The starting design is a nanobody that lies across the strands of its target, with its framework against one helix and CDR3 near a neighbouring loop. The target is a bacterial polymerase beta nucleotidyltransferase domain-containing protein, possibly just one domain of it. All structures and outcomes here come from computational prediction and scoring of the interface, not from measurement.

Target: MNNAEFGLGEAVIRSVLEVFSAHPEVDEVILYGSRAKGNYKEGSDIDLTMKGKDLNFSLLSTINQQLYDLPIPYTVDLSILSNISNANLVEHIHRVGKVFYSKEAYAKR

Starting nanobody: QVQLQESGGGLVQAGGSLRLSCAVSGISSSDYSAYWYRQAPGKQRELVAIIYRNGITQYADSAKGRFTISRDNTKNTVYLQMDNLKPEDTAVYYCNAQYDGRRYWGQGTQVTVSS

Numbering runs sequentially along each chain rather than by an antibody scheme, and every replacement is in the binder. Binder Leu47, Ile50, Gln58 and Ala60 gather around the target's helical Phe57. Binder Ser33 and Tyr52 hydrogen-bond to strand residues Asp77 and Leu78, while Arg53 pairs with the target's Asp45. CDR3 reaches target Gln65, Tyr68 and Thr75. This is the first working design.

Q: What does Asn54Arg+Ile56Phe+Asp100Ser do?

A: It is predicted to boost binding greatly and becomes the working design. In CDR2, Asn54 only grazes the target, whereas Arg54 rests on target Tyr32 and forms a salt bridge with Asp47. Phe56 keeps isoleucine's contact with target Leu89 and adds Ser79 and Ile84. In CDR3, Ser100 gains a backbone hydrogen bond to target Thr75. Added positive charge and one less carboxylate plausibly suit this aspartate-rich surface, though no replacement can be credited alone.

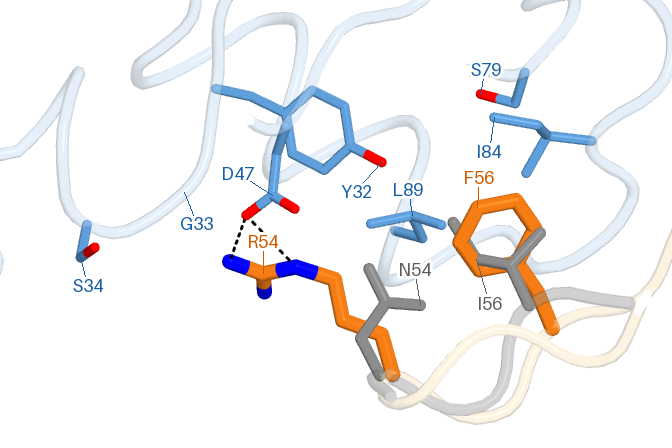
Ile56Phe and Asn54Arg near target Tyr32, Asp47, Ile84 and Leu89, with old side chains gray, new ones orange and target residues blue. Only one of the repeated predictions is pictured each time, with dashes for its possible hydrogen bonds; the discussion ignores those that don't recur across predictions.

Q: How does Tyr35Phe+Tyr52Arg+Phe56Tyr+Arg102Ser fare?

A: Predicted binding is much weaker, and the mutant is dropped. Arg52 gains a salt bridge to target Asp77 and a hydrogen bond to Asn64, but binder Ser33 and Arg53 lose their bonds to that aspartate. Tyr56 no longer packs against target Ile84 and Leu89, perhaps because its hydroxyl suits that nonpolar patch poorly. Binder positions 35 and 102 remain marginal.

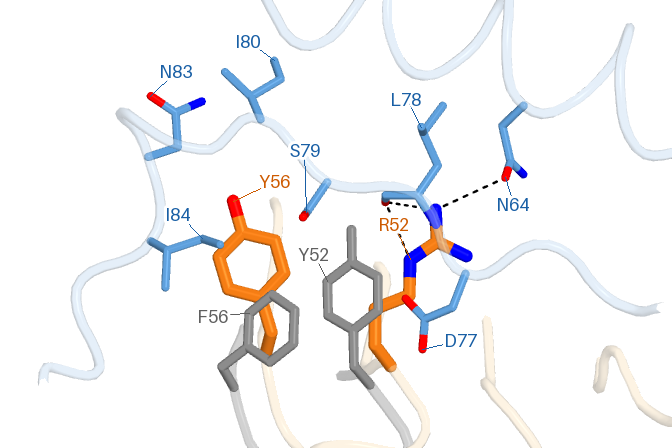
Tyr52Arg and Phe56Tyr with target Asn64, Asp77, Ser79 and Ile84.

Q: What follows from Ile50Leu+Arg53Tyr+Gln58Lys?

A: A large predicted loss follows, with no reliable placement of the binder, so the working design stands. In that design, Arg53 bridges target Asp45, Asp47 and Asp77, which neutral tyrosine cannot do. Ile50's fit against target Phe57 and Gln58's hydrogen bond to the target's Ile80 backbone are also at stake.

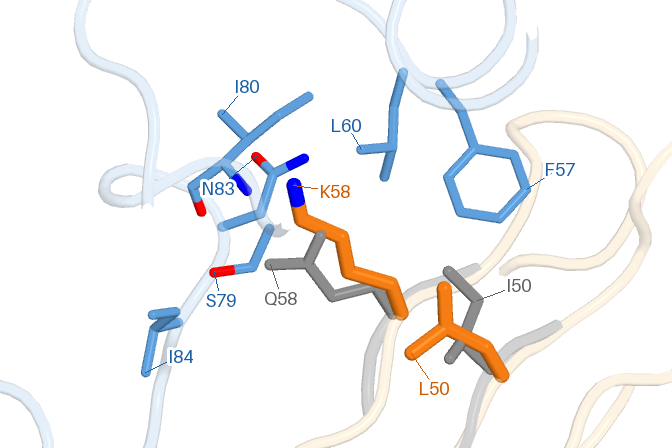
Gln58Lys and Ile50Leu, laid onto the earlier design's pose, near target Phe57, Ser79 and Ile80.

Q: What is the effect of Ser33Glu+Ile50Val+Tyr52Gly+Arg103Lys?

A: It is predicted to impair binding severely and is discarded. No dependable complex emerges, so explanations rest on the old contacts. Glutamate in CDR1 would put negative charge beside target Asp77, and glycine removes the ring lying over target Asp77, Leu78 and Ser79. The other replacements shorten side chains facing target Phe57 and Gln65.

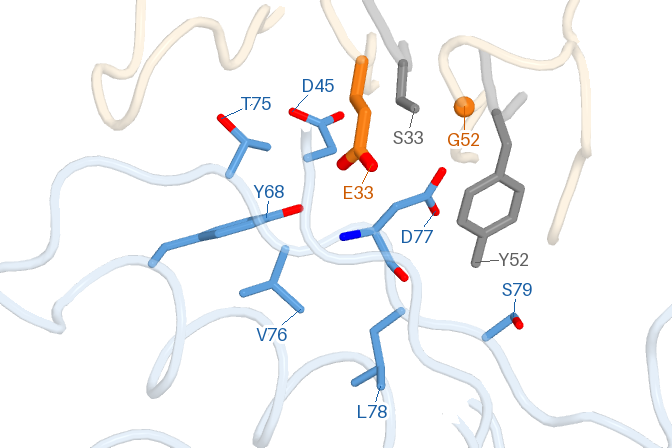
Ser33Glu and Tyr52Gly beside target Asp77, Leu78 and Ser79.

Q: How does Tyr35Phe+Thr57Phe+Arg103Lys compare?

A: It is inferior by the score and is not kept. Lys103 still lies against target Tyr68 but lacks arginine's hydrogen bond to Gln65. The binder's new Phe57 finds no lasting contact, and Phe35 only skims target Asn64. The missing bond may contribute, but its effect cannot be separated from the other replacements.

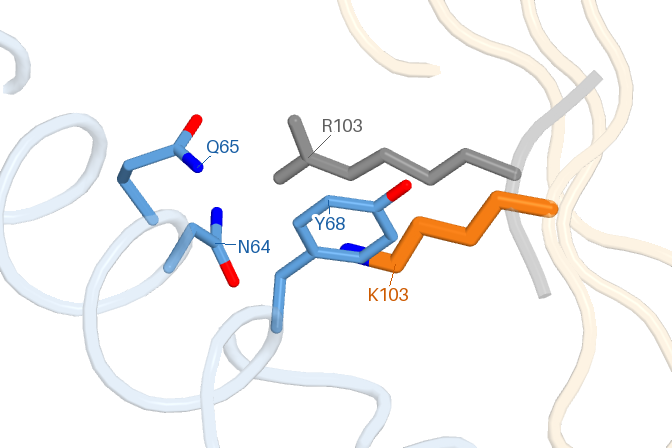
Arg103Lys with target Asn64, Gln65 and Tyr68.

Q: What happens with Arg53Ile+Thr57Gln+Gln58Leu?

A: Predicted binding falls sharply, the docking becomes uncertain, and the working design stays. Isoleucine cannot replace Arg53's salt bridges to the target's aspartates, and leucine lacks the amide with which Gln58 can bond to the target's Ile80 backbone. These losses seem likelier causes than replacing Thr57, which only brushes target Asn83.

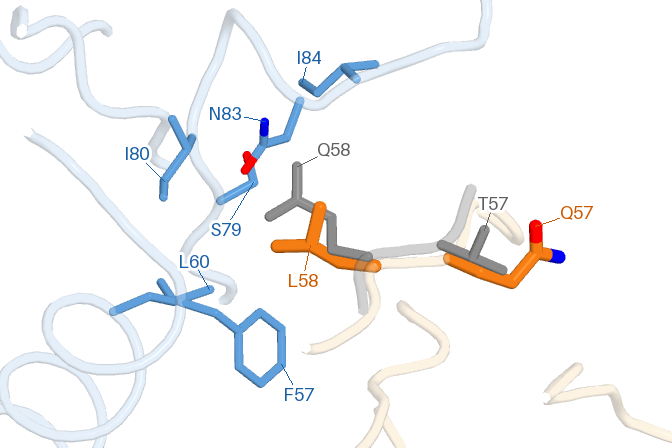
Gln58Leu and Thr57Gln near target Phe57, Ile80 and Asn83.

Q: What does Ser33Thr+Gln98Leu+Gly101Val+Arg103Tyr bring?

A: It brings a predicted gain and is the new working design. Thr33 preserves the hydroxyl bond to target Asp77. Leu98 packs against target Thr75, which glutamine only grazes. Val101 retains glycine's backbone bond to that threonine while adding contact with target Pro73 and Tyr74, and Tyr103 lies against target Tyr68. Nonpolar packing by CDR3 may outweigh the hydrogen bonds given up, from Arg103 to target Gln65 and from Ser100 to target Thr75.

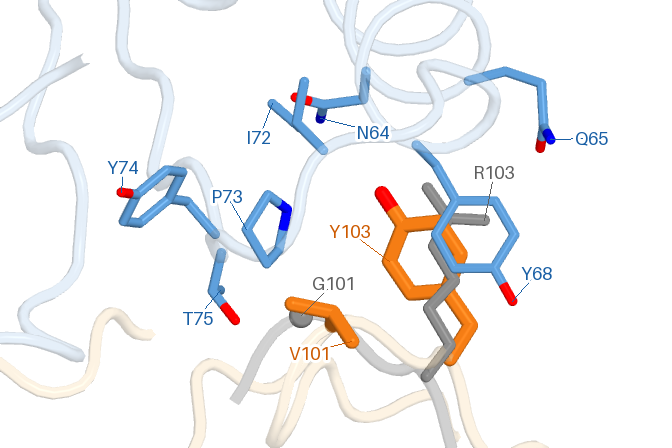
Gly101Val and Arg103Tyr with target Tyr68, Pro73, Tyr74 and Thr75.

Q: How does Ser28Thr+Arg53Lys+Tyr59Phe+Val101Leu perform?

A: It is predicted to improve binding, and all its replacements are carried forward. Leu101 trades valine's backbone bond for packing across target Pro73, Tyr74 and Thr75, while binder Leu98 now also reaches target Tyr68. Lys53 keeps the salt bridge to target Asp45 but not the one to Asp77. Thr28 makes no lasting contact and Phe59 stays peripheral, so fuller CDR3 packing is a plausible explanation.

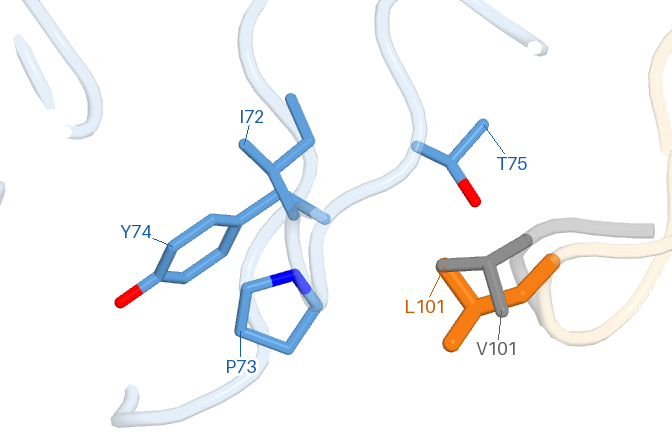
Val101Leu beside target Pro73, Tyr74 and Thr75.

Q: What comes of Ile50Met+Tyr52Ile+Arg54Thr+Phe59Ala?

A: It is predicted to diminish binding greatly and is set aside, with no trustworthy pose. Isoleucine removes Tyr52's flat ring from target Leu78 and Ser79, and threonine cannot supply Arg54's charge to target Asp47. Methionine also reshapes the contact with target Phe57. Any of these could unsettle CDR2.

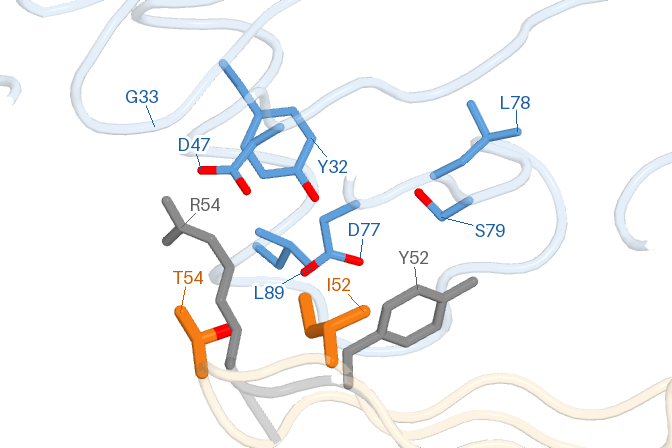
Tyr52Ile and Arg54Thr near target Tyr32, Asp47, Leu78 and Ser79.

Q: What is the result of Thr33Leu+Phe56His+Leu98Phe+Leu101Tyr?

A: Predicted binding is far weaker, so the working design is unchanged. The binder's position is unresolved. Leucine lacks Thr33's hydroxyl for target Asp77, and histidine is a more polar partner for target Ile84 and Leu89. The rigid rings in CDR3 may also fit around target Thr75 less well than the leucines do.

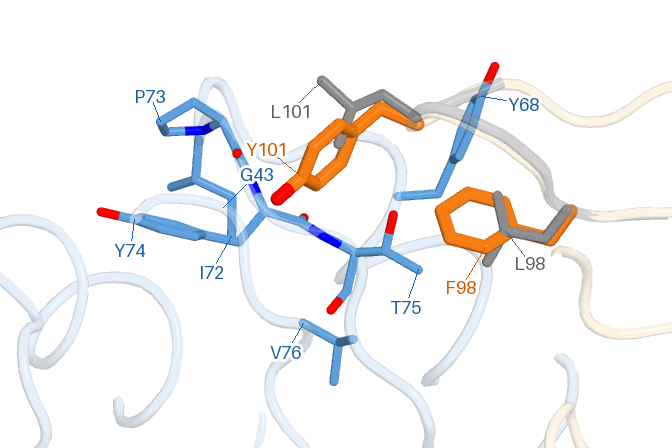
Leu101Tyr and Leu98Phe, overlaid on the earlier design's pose, with target Tyr68, Pro73, Tyr74 and Thr75.

Q: Where does Lys53Leu+Leu101Pro+Arg102Trp+Tyr103Arg lead?

A: It leads to a large predicted loss without a settled binding mode, and it is dropped. Leu53 has no charge for target Asp45, and proline could distort CDR3 where it meets target Pro73 to Thr75. Arg103 is accommodated against target Tyr68 in earlier designs, making it a less obvious cause.

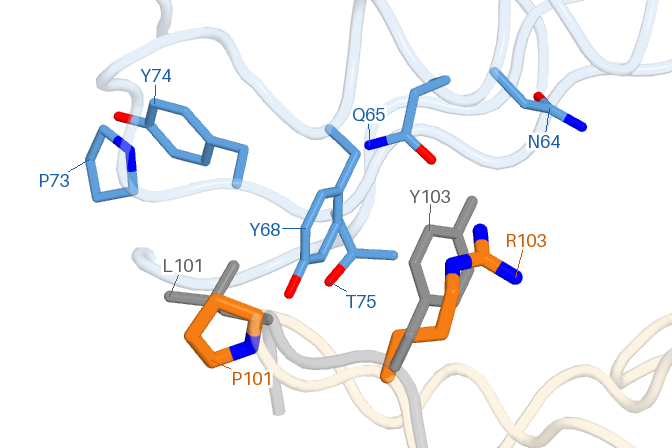
Leu101Pro and Tyr103Arg, placed on the earlier design's pose, near target Gln65, Tyr68 and Thr75.

Q: How does Thr57Ile+Phe59Tyr+Leu98Phe+Leu101Val turn out?

A: It is greatly inferior by the score, cannot be docked with confidence, and is not adopted. Binder Tyr59 and Val101 both appear in an earlier working design, and Thr57 scarcely meets the target. Suspicion therefore falls on Phe98, which may be too bulky beside target Tyr68 and Thr75, although it is never tested alone.

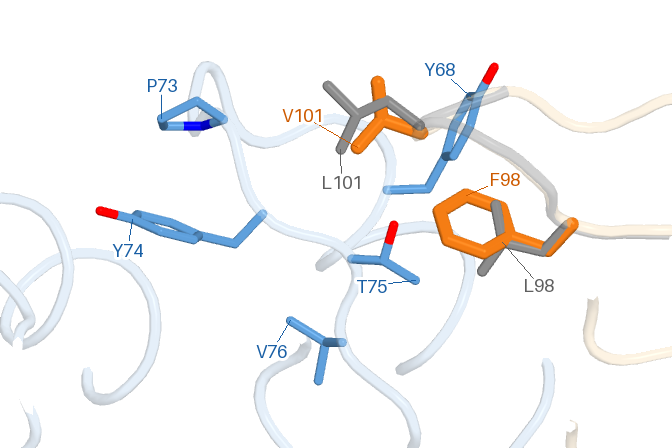
Leu101Val and Leu98Phe, superposed on the earlier design's pose, with target Tyr68, Tyr74 and Thr75.

Q: What does Lys53Tyr+Arg54Val+Gln58Met+Phe59Asn produce?

A: It produces a steep predicted loss and no credible pose, leaving the working design in place. CDR2 gives up the positive charges that meet target Asp45 and Asp47. Methionine roughly matches Gln58 in length but lacks its amide for the target's Ile80 backbone, so polar anchoring probably suffers at both sites.

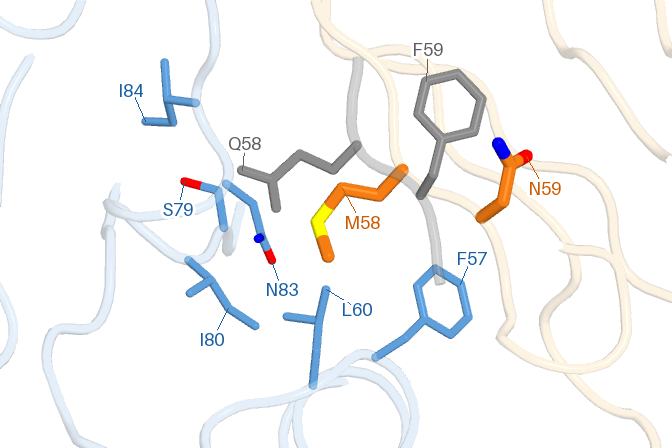
Gln58Met and Phe59Asn near target Phe57, Ser79, Ile80 and Asn83.

Q: What about Ile50Met+Arg54Asn+Tyr103Leu?

A: This mutant is predicted to impair binding heavily and is passed over. Its placement is unreliable. Restoring Asn54 removes the charge facing target Asp47, but the starting design docks with that asparagine. Altered packing by Met50 at target Phe57, or by Leu103 at target Tyr68, may therefore add to the effect.

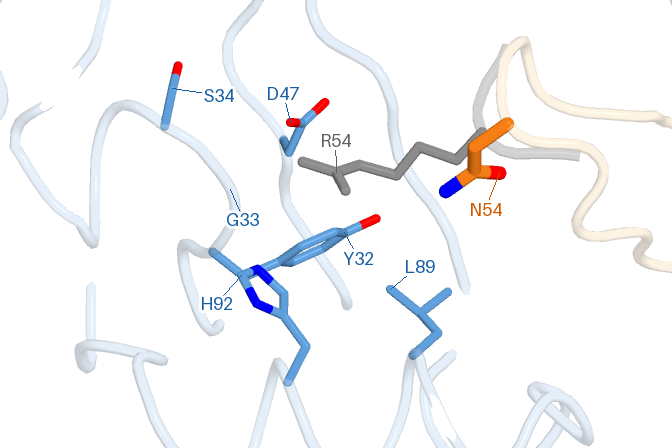
Arg54Asn, laid onto the earlier design's pose, beside target Tyr32, Asp47 and Leu89.

Q: How does Lys53Arg+Leu98Lys+Leu101Gly+Tyr103Gln do?

A: Predicted binding is weaker, and the working design remains. Arg53 adds salt bridges to target Asp47 and Asp77, and binder Ser100 and Gly101 form backbone bonds to target Thr75. However, Lys98 only grazes that threonine, and glycine abandons the packing on target Pro73 and Tyr74. Gln103 still contacts target Tyr68 but loses the backbone bond to it. The extra polar contacts apparently do not compensate for the leucines' packing.

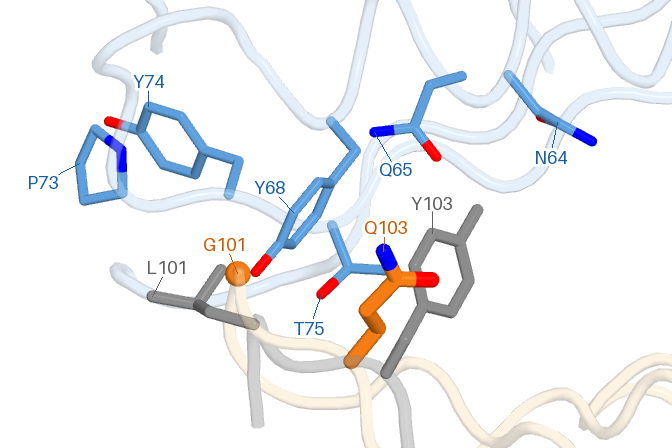
Leu101Gly and Tyr103Gln with target Tyr68, Pro73, Tyr74 and Thr75.

Q: What changes with Gln58Ser+Leu98Asp+Arg102Met?

A: It is predicted to diminish binding strongly and is discarded. Short Ser58 still touches target Phe57 but loses Ser79, Asn83 and the bond to Ile80. Asp98 gives up leucine's packing on target Tyr68 and Thr75, and binder Leu101 also loses Thr75. Met102 stays marginal, so the damage probably comes from positions 58 and 98.

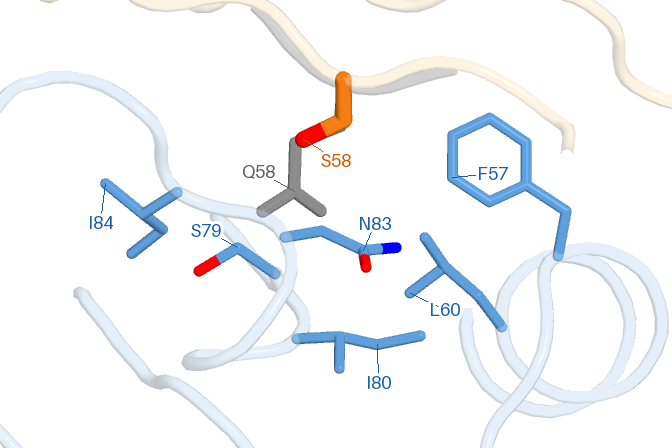
Gln58Ser near target Phe57, Ser79, Ile80 and Asn83.

Q: What is the outcome of Ala34Val+Arg54Leu+Phe59Tyr+Tyr103His?

A: It is a large predicted loss, and the mutant is not kept. Leu54 contacts target Leu89 instead of Tyr32 and Asp47, while His103 keeps its packing on target Tyr68 but not the backbone bond. Val34 and Tyr59 offer little contact. Binder Lys53 picks up target Asp47 and Asp77, yet Gln58 exchanges its bond to target Ile80 for one to Asn83, and Leu98 leaves target Tyr68. The cost seems spread across the interface.

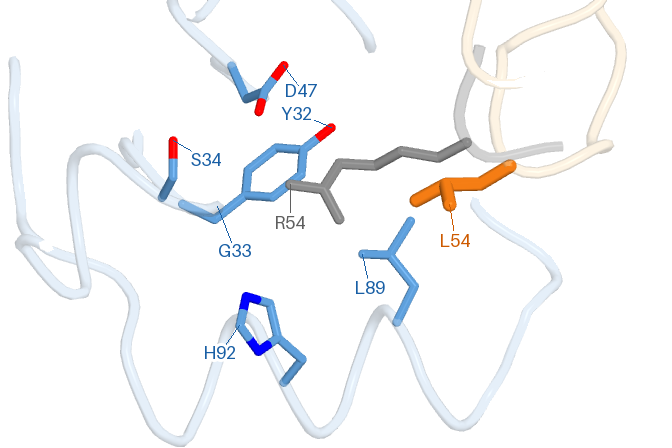
Arg54Leu with target Tyr32, Asp47 and Leu89.

Q: What results from Ile50Tyr+Phe56Asn+Phe59Tyr+Tyr103Trp?

A: Predicted binding is much weaker, with no well-defined complex, and the working design holds. Asparagine removes the ring covering target Ile84 and Leu89. Tyr50 and Trp103 might crowd target Phe57 and Tyr68, respectively, though the uncertain structure cannot confirm this.

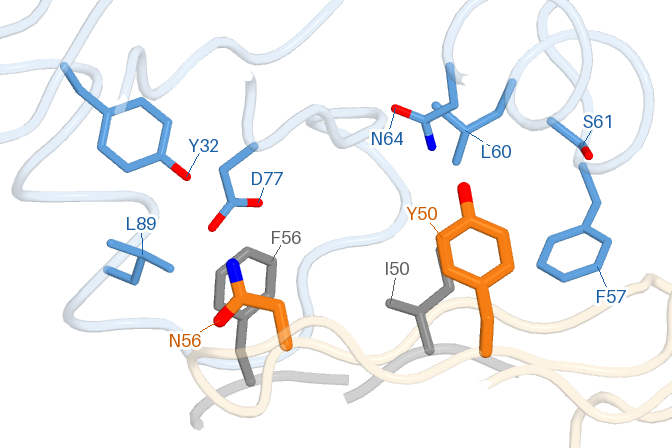
Phe56Asn and Ile50Tyr near target Phe57, Leu60 and Leu89.

The best design overall is the one formed by adding Ser28Thr+Arg53Lys+Tyr59Phe+Val101Leu to the earlier accepted replacements. Its interface is modelled confidently, and its predicted binding is far stronger than the starting design's.

Final nanobody: QVQLQESGGGLVQAGGSLRLSCAVSGITSSDYTAYWYRQAPGKQRELVAIIYKRGFTQFADSAKGRFTISRDNTKNTVYLQMDNLKPEDTAVYYCNALYSLRYYWGQGTQVTVSS

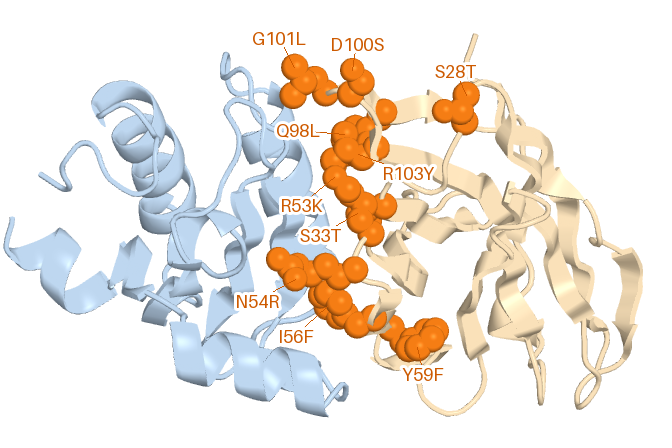
The final complex, with the target pale blue, the binder pale orange and side chains that differ from the start as orange spheres.

Because replacements come in groups, the preferences at individual positions are inferences. At the target's acidic patch, the predictions favor lysine or arginine at binder position 53 for Asp45, arginine at 54 for Asp47 and Tyr32, and a small hydroxyl side chain at 33 for Asp77. Along the strands, they favor binder Tyr52 over Leu78 and Ser79, Gln58 bonding to the Ile80 backbone, and Phe56 covering Ile84 and Leu89. Binder Leu47, Ile50 and Ala60 provide nonpolar packing around target Phe57. In CDR3, the favored side chains are leucines at 98 and 101 and tyrosine at 103, together covering target Tyr68 and Pro73 to Thr75.

The predictions disfavor mutants that remove positive charge at binder positions 53 or 54, introduce acids at 33 or 98, make 56 more polar, put a ring at 98, or replace Ile50, Tyr52 or Gln58. Extra salt bridges alone do not ensure a predicted gain, and they appear most useful when the surrounding nonpolar packing is preserved.